How does a small helical protein grip a surface made largely of loops? That was the problem posed by this site on dihydroneopterin aldolase from Hydrogenophilaceae. Such a surface offers a mixture of rings, small greasy patches and backbone polar groups, and a binder has to cover the nonpolar parts without leaving the polar ones stranded away from water. All structures and effects on binding described here came from computation, and none was measured.

Target sequence: MYEVFIDEMEVVVPVGLCPHERLAPQRLLVSVRARGALPIRPHDLSACIDYSLAVDRVSAWQSAPHVDLLETLATELVDHLFRHDPKIDWVEVTLAKPDFYPNARAVGVRIAHSRDSYAARTAL

Starting binder, 63 residues: GRDRRLRRAKKYAGPMNAETLRAYIEWLKEHLPGRTEYIEAAEEILKVRVREERAEKRKRKRR

Computed backbone of the complex, before any changes:
Amino acid sequence: MYEVFIDEMEVVVPVGLCPHERLAPQRLLVSVRARGALPIRPHDLSACIDYSLAVDRVSAWQSAPHVDLLETLATELVDHLFRHDPKIDWVEVTLAKPDFYPNARAVGVRIAHSRDSYAARTAL
Amino acid sequence: GRDRRLRRAKKYAGPMNAETLRAYIEWLKEHLPGRTEYIEAAEEILKVRVREERAEKRKRKRR
Repeated sequence: MYEVFIDEMEVVVPVGLCPHERLAPQRLLVSVRARGALPIRPHDLSACIDYSLAVDRVSAWQSAPHVDLLETLATELVDHLFRHDPKIDWVEVTLAKPDFYPNARAVGVRIAHSRDSYAARTAL
Repeated sequence: GRDRRLRRAKKYAGPMNAETLRAYIEWLKEHLPGRTEYIEAAEEILKVRVREERAEKRKRKRR
């Protein structure tokens, strides 16, 4: 088992419930951890978890319509990763607003799922 | 520290237009009323921004 990660990727995203958040986008710091089986032959890139899947999706938020809750974006990202990379067995996503409370280092959400716990959450 | 947090708050407010700054200042007054350094910094940026927006409107009216 190994982990591919993104640490505090900065994007500018229209997100949040407050009036000033609805009027202008803000910096988010996005961290992702994705775990799966380490390939026996690690030179085979097709068998490895590709962090660019997360990078591309997070980047697209910068041109997307406003979203009220960080929980919505975090859940969407977890869903995106599990749906598009079957090699991923576990994901943690952290979305932080580093500027929103000037007297705090950051506020935000962190969620984590195994593939099994994600499947159970989405069962009908 | 305190100086770092104030610099970050100014950086956050810096790109805001006057409408957004007014909303941010109201939020600060409601949620951080005892932290006047953030309110004062945002109000100073607003003064500059109002003057800039008025000047820009006058430029567009000269055709």

The site had two main parts, a partly helical stretch from Cys18 to Ala24 and a loop from Pro98 to Arg105. In the starting model, the binder's first helix reached the loop with Arg5 and Arg8, while its Tyr12 touched the target's His20 and Asp99. The second helix lay along the target's Pro19, His20 and Leu23, with the binder's Trp27 spanning both parts of the site. From the third helix, Tyr38 met the target's Pro102. Each variant was made from the best design so far, the incumbent, and compared with it.

H31K made predicted binding stronger. His31, on the binder's second helix, had made no steady contact with the target, whereas the lysine just grazed the target's Tyr101. Lysine's long, flexible chain can reach the edge of a ring while keeping its charge in water, although so light a contact was only a tentative explanation. This variant became the incumbent.

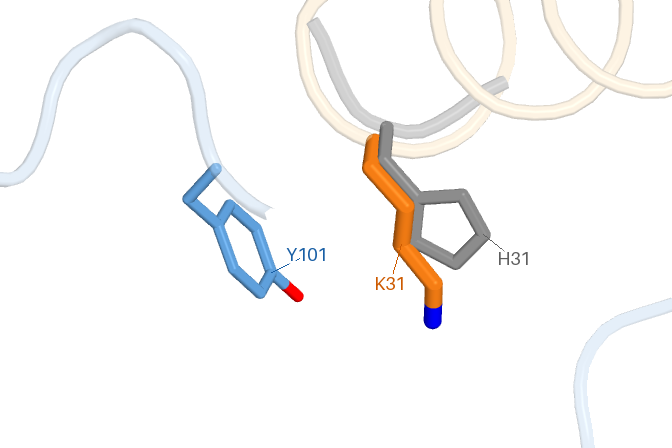
H31K near the target's Tyr101, with the old side chain in gray, the new one in orange and target residues in blue. Each close-up shows one of several predicted models, with close polar atoms joined by dashes; the text goes by what most predictions agree on, which may be fewer bonds.

K59L left the modelled interaction essentially unchanged. Position 59 lay far along the binder's third helix, and neither lysine nor leucine made steady contact with the target, so the added greasy surface apparently had nothing to cover. Lys59 stayed.

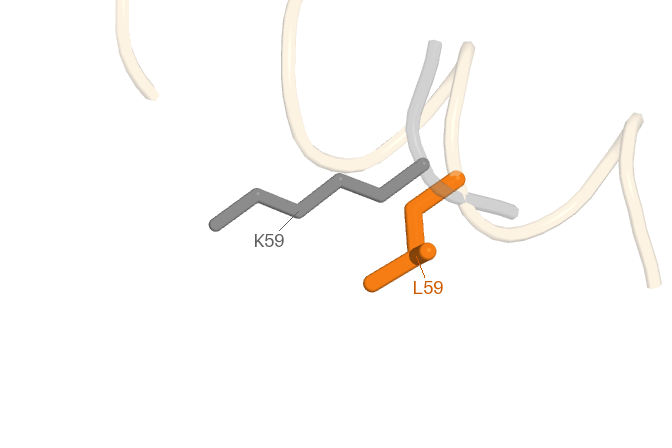
K59L, with no target residue near enough to be drawn.

With Y12E/A23P, predicted binding was far weaker, and the binder could not be placed reliably. Its Tyr12 had hydrogen-bonded to the target's His20 and rested against both His20 and Asp99, while its Ala23 had nestled against Pro19 and His20. Glutamate could have brought a negative charge close to Asp99, and proline, lacking an amide hydrogen, could have distorted the second helix. Either might have been responsible, and the pair was discarded.

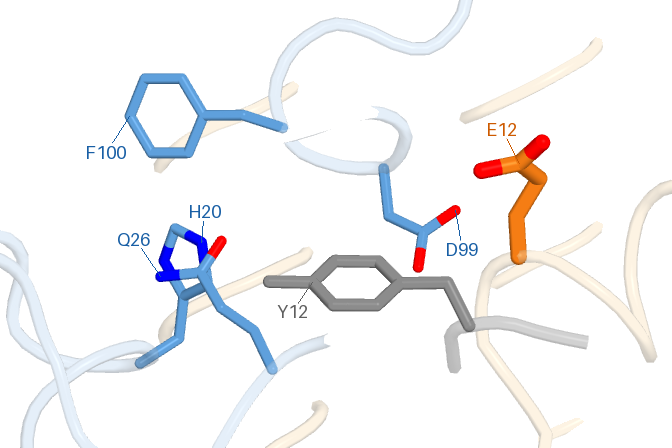
Y12E, shown with the target's His20, Gln26, Asp99 and Phe100.

W27F strengthened the modelled interaction. The phenylalanine, on the second helix, touched the same four target residues as the tryptophan: Cys18, His20, Phe100 and Tyr101. The binder's Lys31 also now settled properly against Tyr101. The smaller ring may have fitted this largely aromatic cluster more comfortably and let its neighbour, one helical turn away, draw closer. Phe27 joined Lys31 in the incumbent.

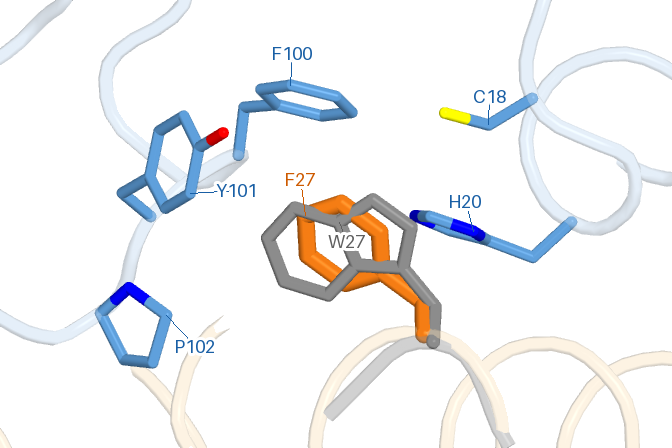
W27F among the target's Cys18, His20, Phe100, Tyr101 and Pro102.

Y12H/F27I made predicted binding much weaker and left no trustworthy model of the complex. Histidine is shorter than tyrosine and might not have reproduced its contacts with the target's His20 and Asp99. Isoleucine is hydrophobic, but its branched shape is a poor copy of the flat ring that had lain against Phe100 and Tyr101. Because both changed at once, neither could be blamed alone, and the incumbent stood.

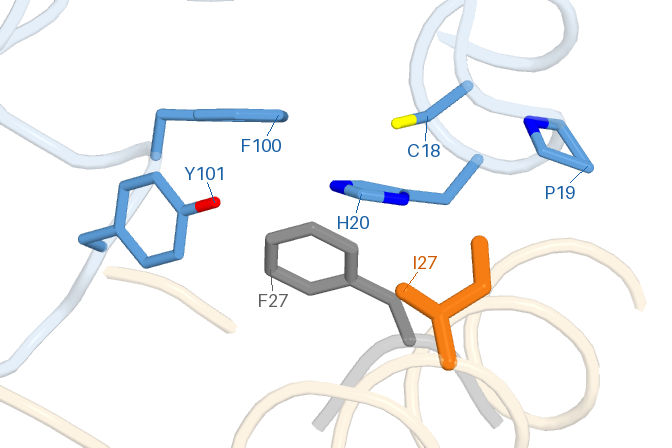
F27I, with the variant laid onto the earlier design's pose, beside the target's Cys18, Pro19, His20, Phe100 and Tyr101.

After E19Q, predicted binding was about the same. Glutamate and glutamine at this position on the binder's second helix both leaned on the target's Leu23. They share the same short hydrocarbon stem, which suggested that the contact depended little on charge. Glu19 was retained.

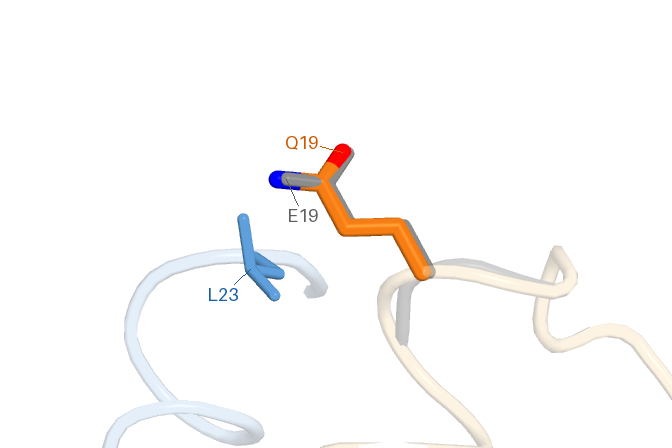
E19Q next to the target's Leu23.

The modelled interaction got stronger with R2L/A9H. Both positions were on the first helix. Position 2 had no steady target contact before or after, but His9 lay against the target's Pro102, which Ala9 had only brushed. Meanwhile the binder's Tyr12 lost both its hydrogen bond to the target's His20 and its packing there, so those contacts were evidently dispensable in this setting. A ring against proline is a favorable arrangement and made His9 the likelier contributor, though no variant separated the two mutations. Both were carried forward.

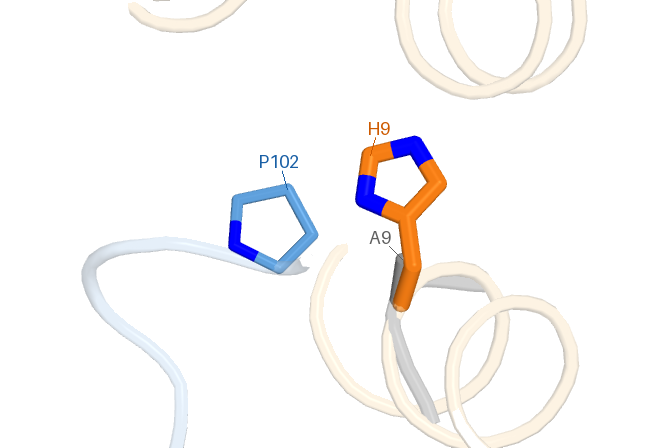
A9H beside the target's Pro102.

Y38Q weakened the modelled interaction sharply. The binder's Tyr38 had hydrogen-bonded to the backbone of the target's Pro102 and pressed against Pro102 and Asn103. Glutamine kept only the packing on Pro102. Elsewhere, the binder's Arg8 lost its bonds to the backbone of Tyr101 and Arg105, and Lys31 slipped off Tyr101, with only a new contact between the binder's Arg35 and Asn103 in return. The rigid ring and its hydroxyl seemed to help seat the whole loop against the binder. Tyr38 was kept.

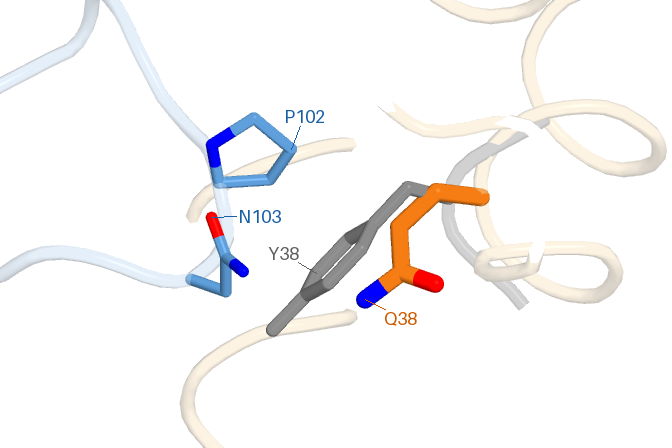
Y38Q with the target's Pro102 and Asn103.

Predicted binding was weaker for R8V. In the incumbent, Arg8 reached from the first helix to hydrogen-bond with the backbone of five target residues: Pro98, Tyr101, Pro102, Ala104 and Arg105. Arginine suits this job because its guanidinium group can donate to several carbonyl oxygens at once. Valine, short and nonpolar, merely skimmed Asp99, and the binder's Arg5 also lost its hold on the target's Asn103. The mutation was dropped.

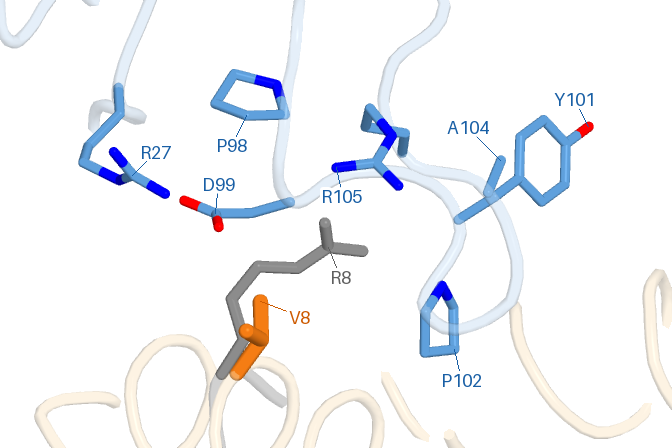
R8V, shown with the target's Arg27, Pro98, Asp99, Tyr101, Pro102, Ala104 and Arg105.

R35Q/Y38F gave far weaker predicted binding, with no dependable placement of the binder. Arg35, in a binder loop, had made only glancing contact with the target's Asn103. Phenylalanine at 38 preserved the ring but removed the hydroxyl that could bond to the backbone of Pro102. Glutamine had also failed to make that bond, so its loss was a plausible cause, although R35Q could have contributed. Neither mutation was kept.

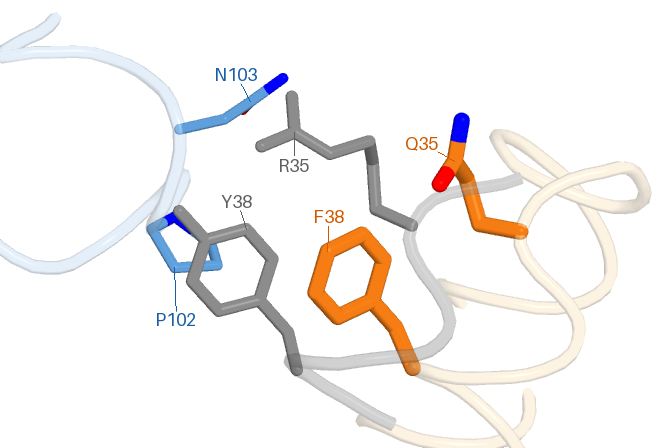
R35Q/Y38F, laid onto the earlier design's pose, near the target's Pro102 and Asn103.

R8F made the modelled interaction much weaker. Phenylalanine found no steady target contact in place of the arginine's backbone bonds, and the binder's Arg5 and His9 came away from Asn103 and Pro102. The binder's Tyr24 gained a bond to the backbone of Phe100, but its Lys11 ended up near the like-charged Arg27 of the target. Since both a small and a large hydrophobic residue had done worse, position 8 appeared to need hydrogen-bond donors more than bulk. Arg8 remained.

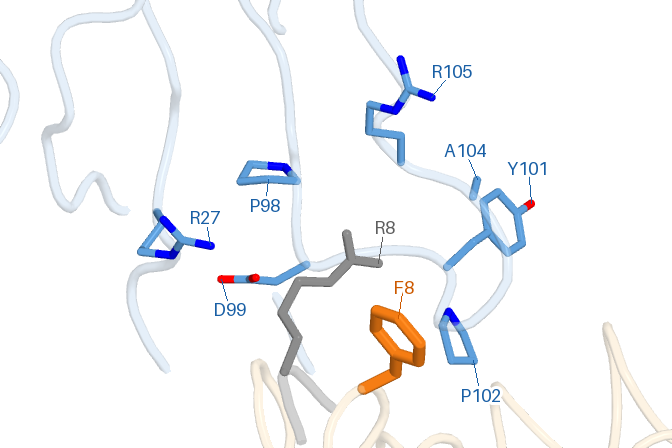
R8F, shown with the target's Arg27, Pro98, Asp99, Tyr101, Pro102, Ala104 and Arg105.

R5K had no appreciable effect on predicted binding. Like the arginine, lysine packed against the target's Asn103 and hydrogen-bonded to its backbone. With only one backbone partner to satisfy, either long, positively charged side chain seemed sufficient. The incumbent kept Arg5.

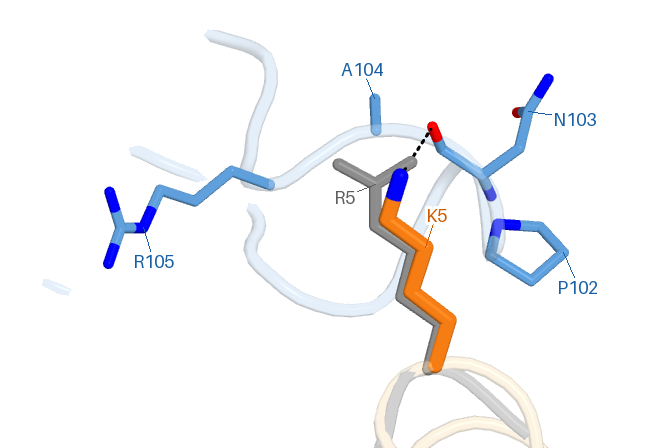
R5K alongside the target's Pro102, Asn103, Ala104 and Arg105.

With T20R, the modelled interaction got weaker. The binder's Thr20, on the second helix, had sat against the target's His20 and Leu23. Arginine kept both contacts, reached Ala24 and added a hydrogen bond to the backbone of His20, so the contacts did not explain the result. Confining a flexible, charged side chain may have cost more than the new bond repaid. Thr20 stayed.

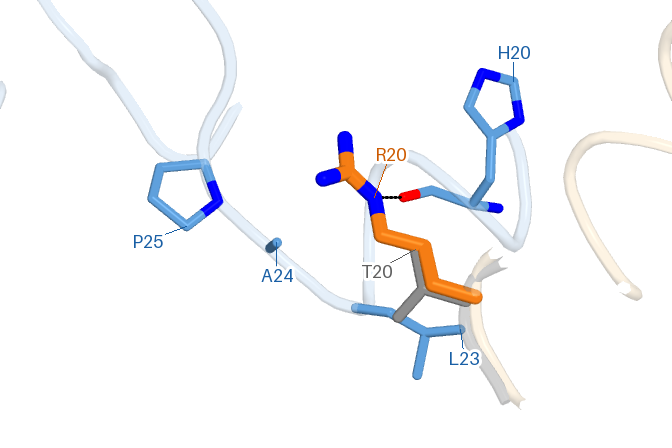
T20R with the target's His20, Leu23, Ala24 and Pro25.

E19Q, tried on the updated incumbent, again left predicted binding practically level. The glutamine rested on the target's Leu23 just as the glutamate did, supporting the idea that charge mattered little here. It was not adopted.

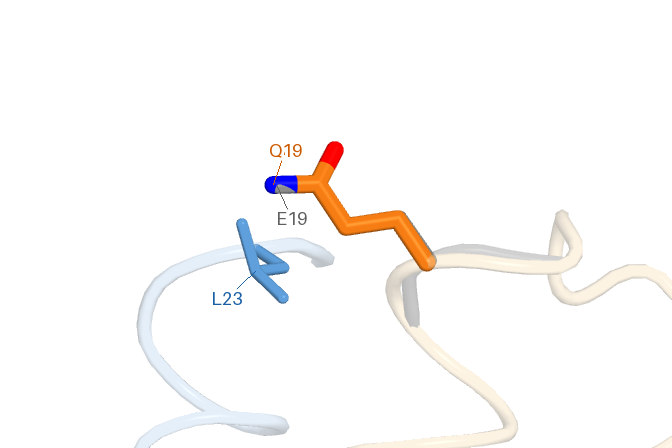
E19Q against the target's Leu23.

For R5F/L32F, predicted binding was much weaker. Phe5 lost the arginine's bond and packing at the target's Asn103, whereas Phe32, in the loop after the second helix, touched Tyr101, Pro102 and Asn103 as leucine had. The binder's Arg8 lost its bonds to Tyr101 and Pro102, and His9 left Pro102. New contacts from the binder's Tyr12, Thr20 and Tyr24, to the target's Arg27, Ala24 and Phe100 respectively, did not compensate. The missing donor at position 5 was a reasonable suspect, but the bulkier Phe32 might also have shifted the binder. The pair was set aside.

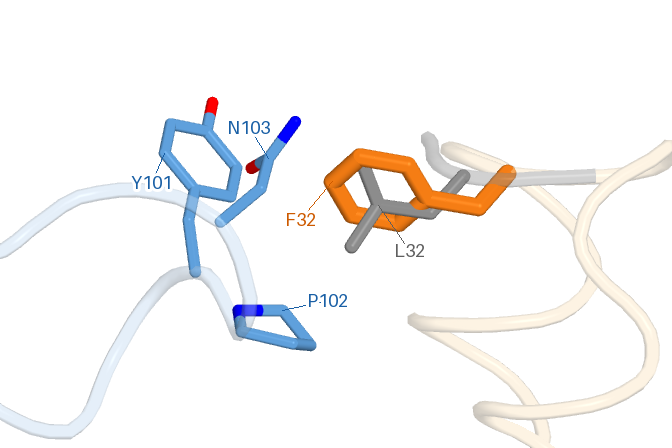
L32F beside the target's Tyr101, Pro102 and Asn103.

R5Y/Y24I greatly weakened the modelled interaction, and no convincing bound arrangement emerged. Tyrosine at 5 replaced a flexible, charged donor to the target's Asn103 with a stiff ring, while isoleucine at 24 removed a ring that had rested on the target's His20. Their effects could not be separated, and the incumbent was unchanged.

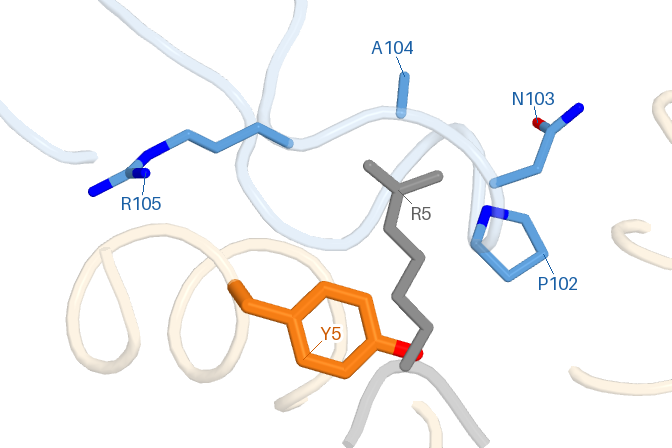
R5Y, with the variant laid onto the earlier design's pose, near the target's Pro102, Asn103, Ala104 and Arg105.

The best design overall therefore carried R2L/A9H/W27F/H31K. Its predicted binding was far stronger than that of the starting binder, and its interface was modelled with confidence.

Final binder: GLDRRLRRHKKYAGPMNAETLRAYIEFLKEKLPGRTEYIEAAEEILKVRVREERAEKRKRKRR

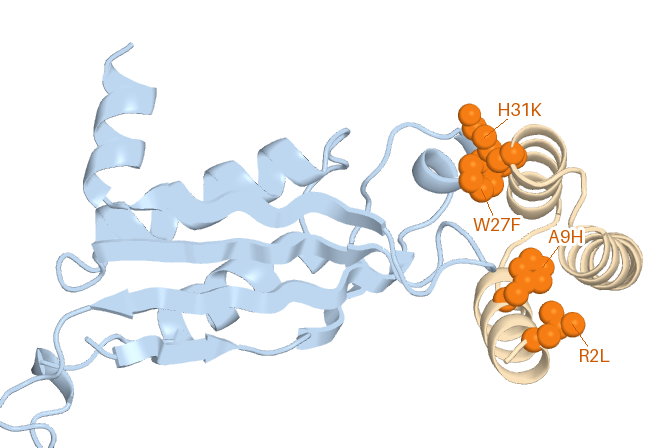
The whole final complex, with the target in pale blue, the binder in pale orange and the side chains that differ from the start as orange spheres.

The predictions favored a binder that hydrogen-bonded to the backbone of the target's Pro98 to Arg105 loop and covered the nearby rings. The clearest preferences were arginine at binder position 8, tyrosine at 38, and phenylalanine over tryptophan at 27, between the target's Cys18, His20, Phe100 and Tyr101. Position 5 accepted either arginine or lysine for Asn103. Lysine at 31 suited Tyr101, and histidine at 9, gained together with Leu2, joined Leu28 and Leu32 around Pro102. Facing the target's His20, compact Thr20 did better than arginine, while position 19 tolerated acid or amide.

The predictions chiefly argued against replacing the backbone-binding side chains with hydrophobic or shorter ones. Proline in the second helix, aromatic residues at 5 and loss of the rings at 12, 24 or 27 also called for caution, though each was tested only alongside another mutation.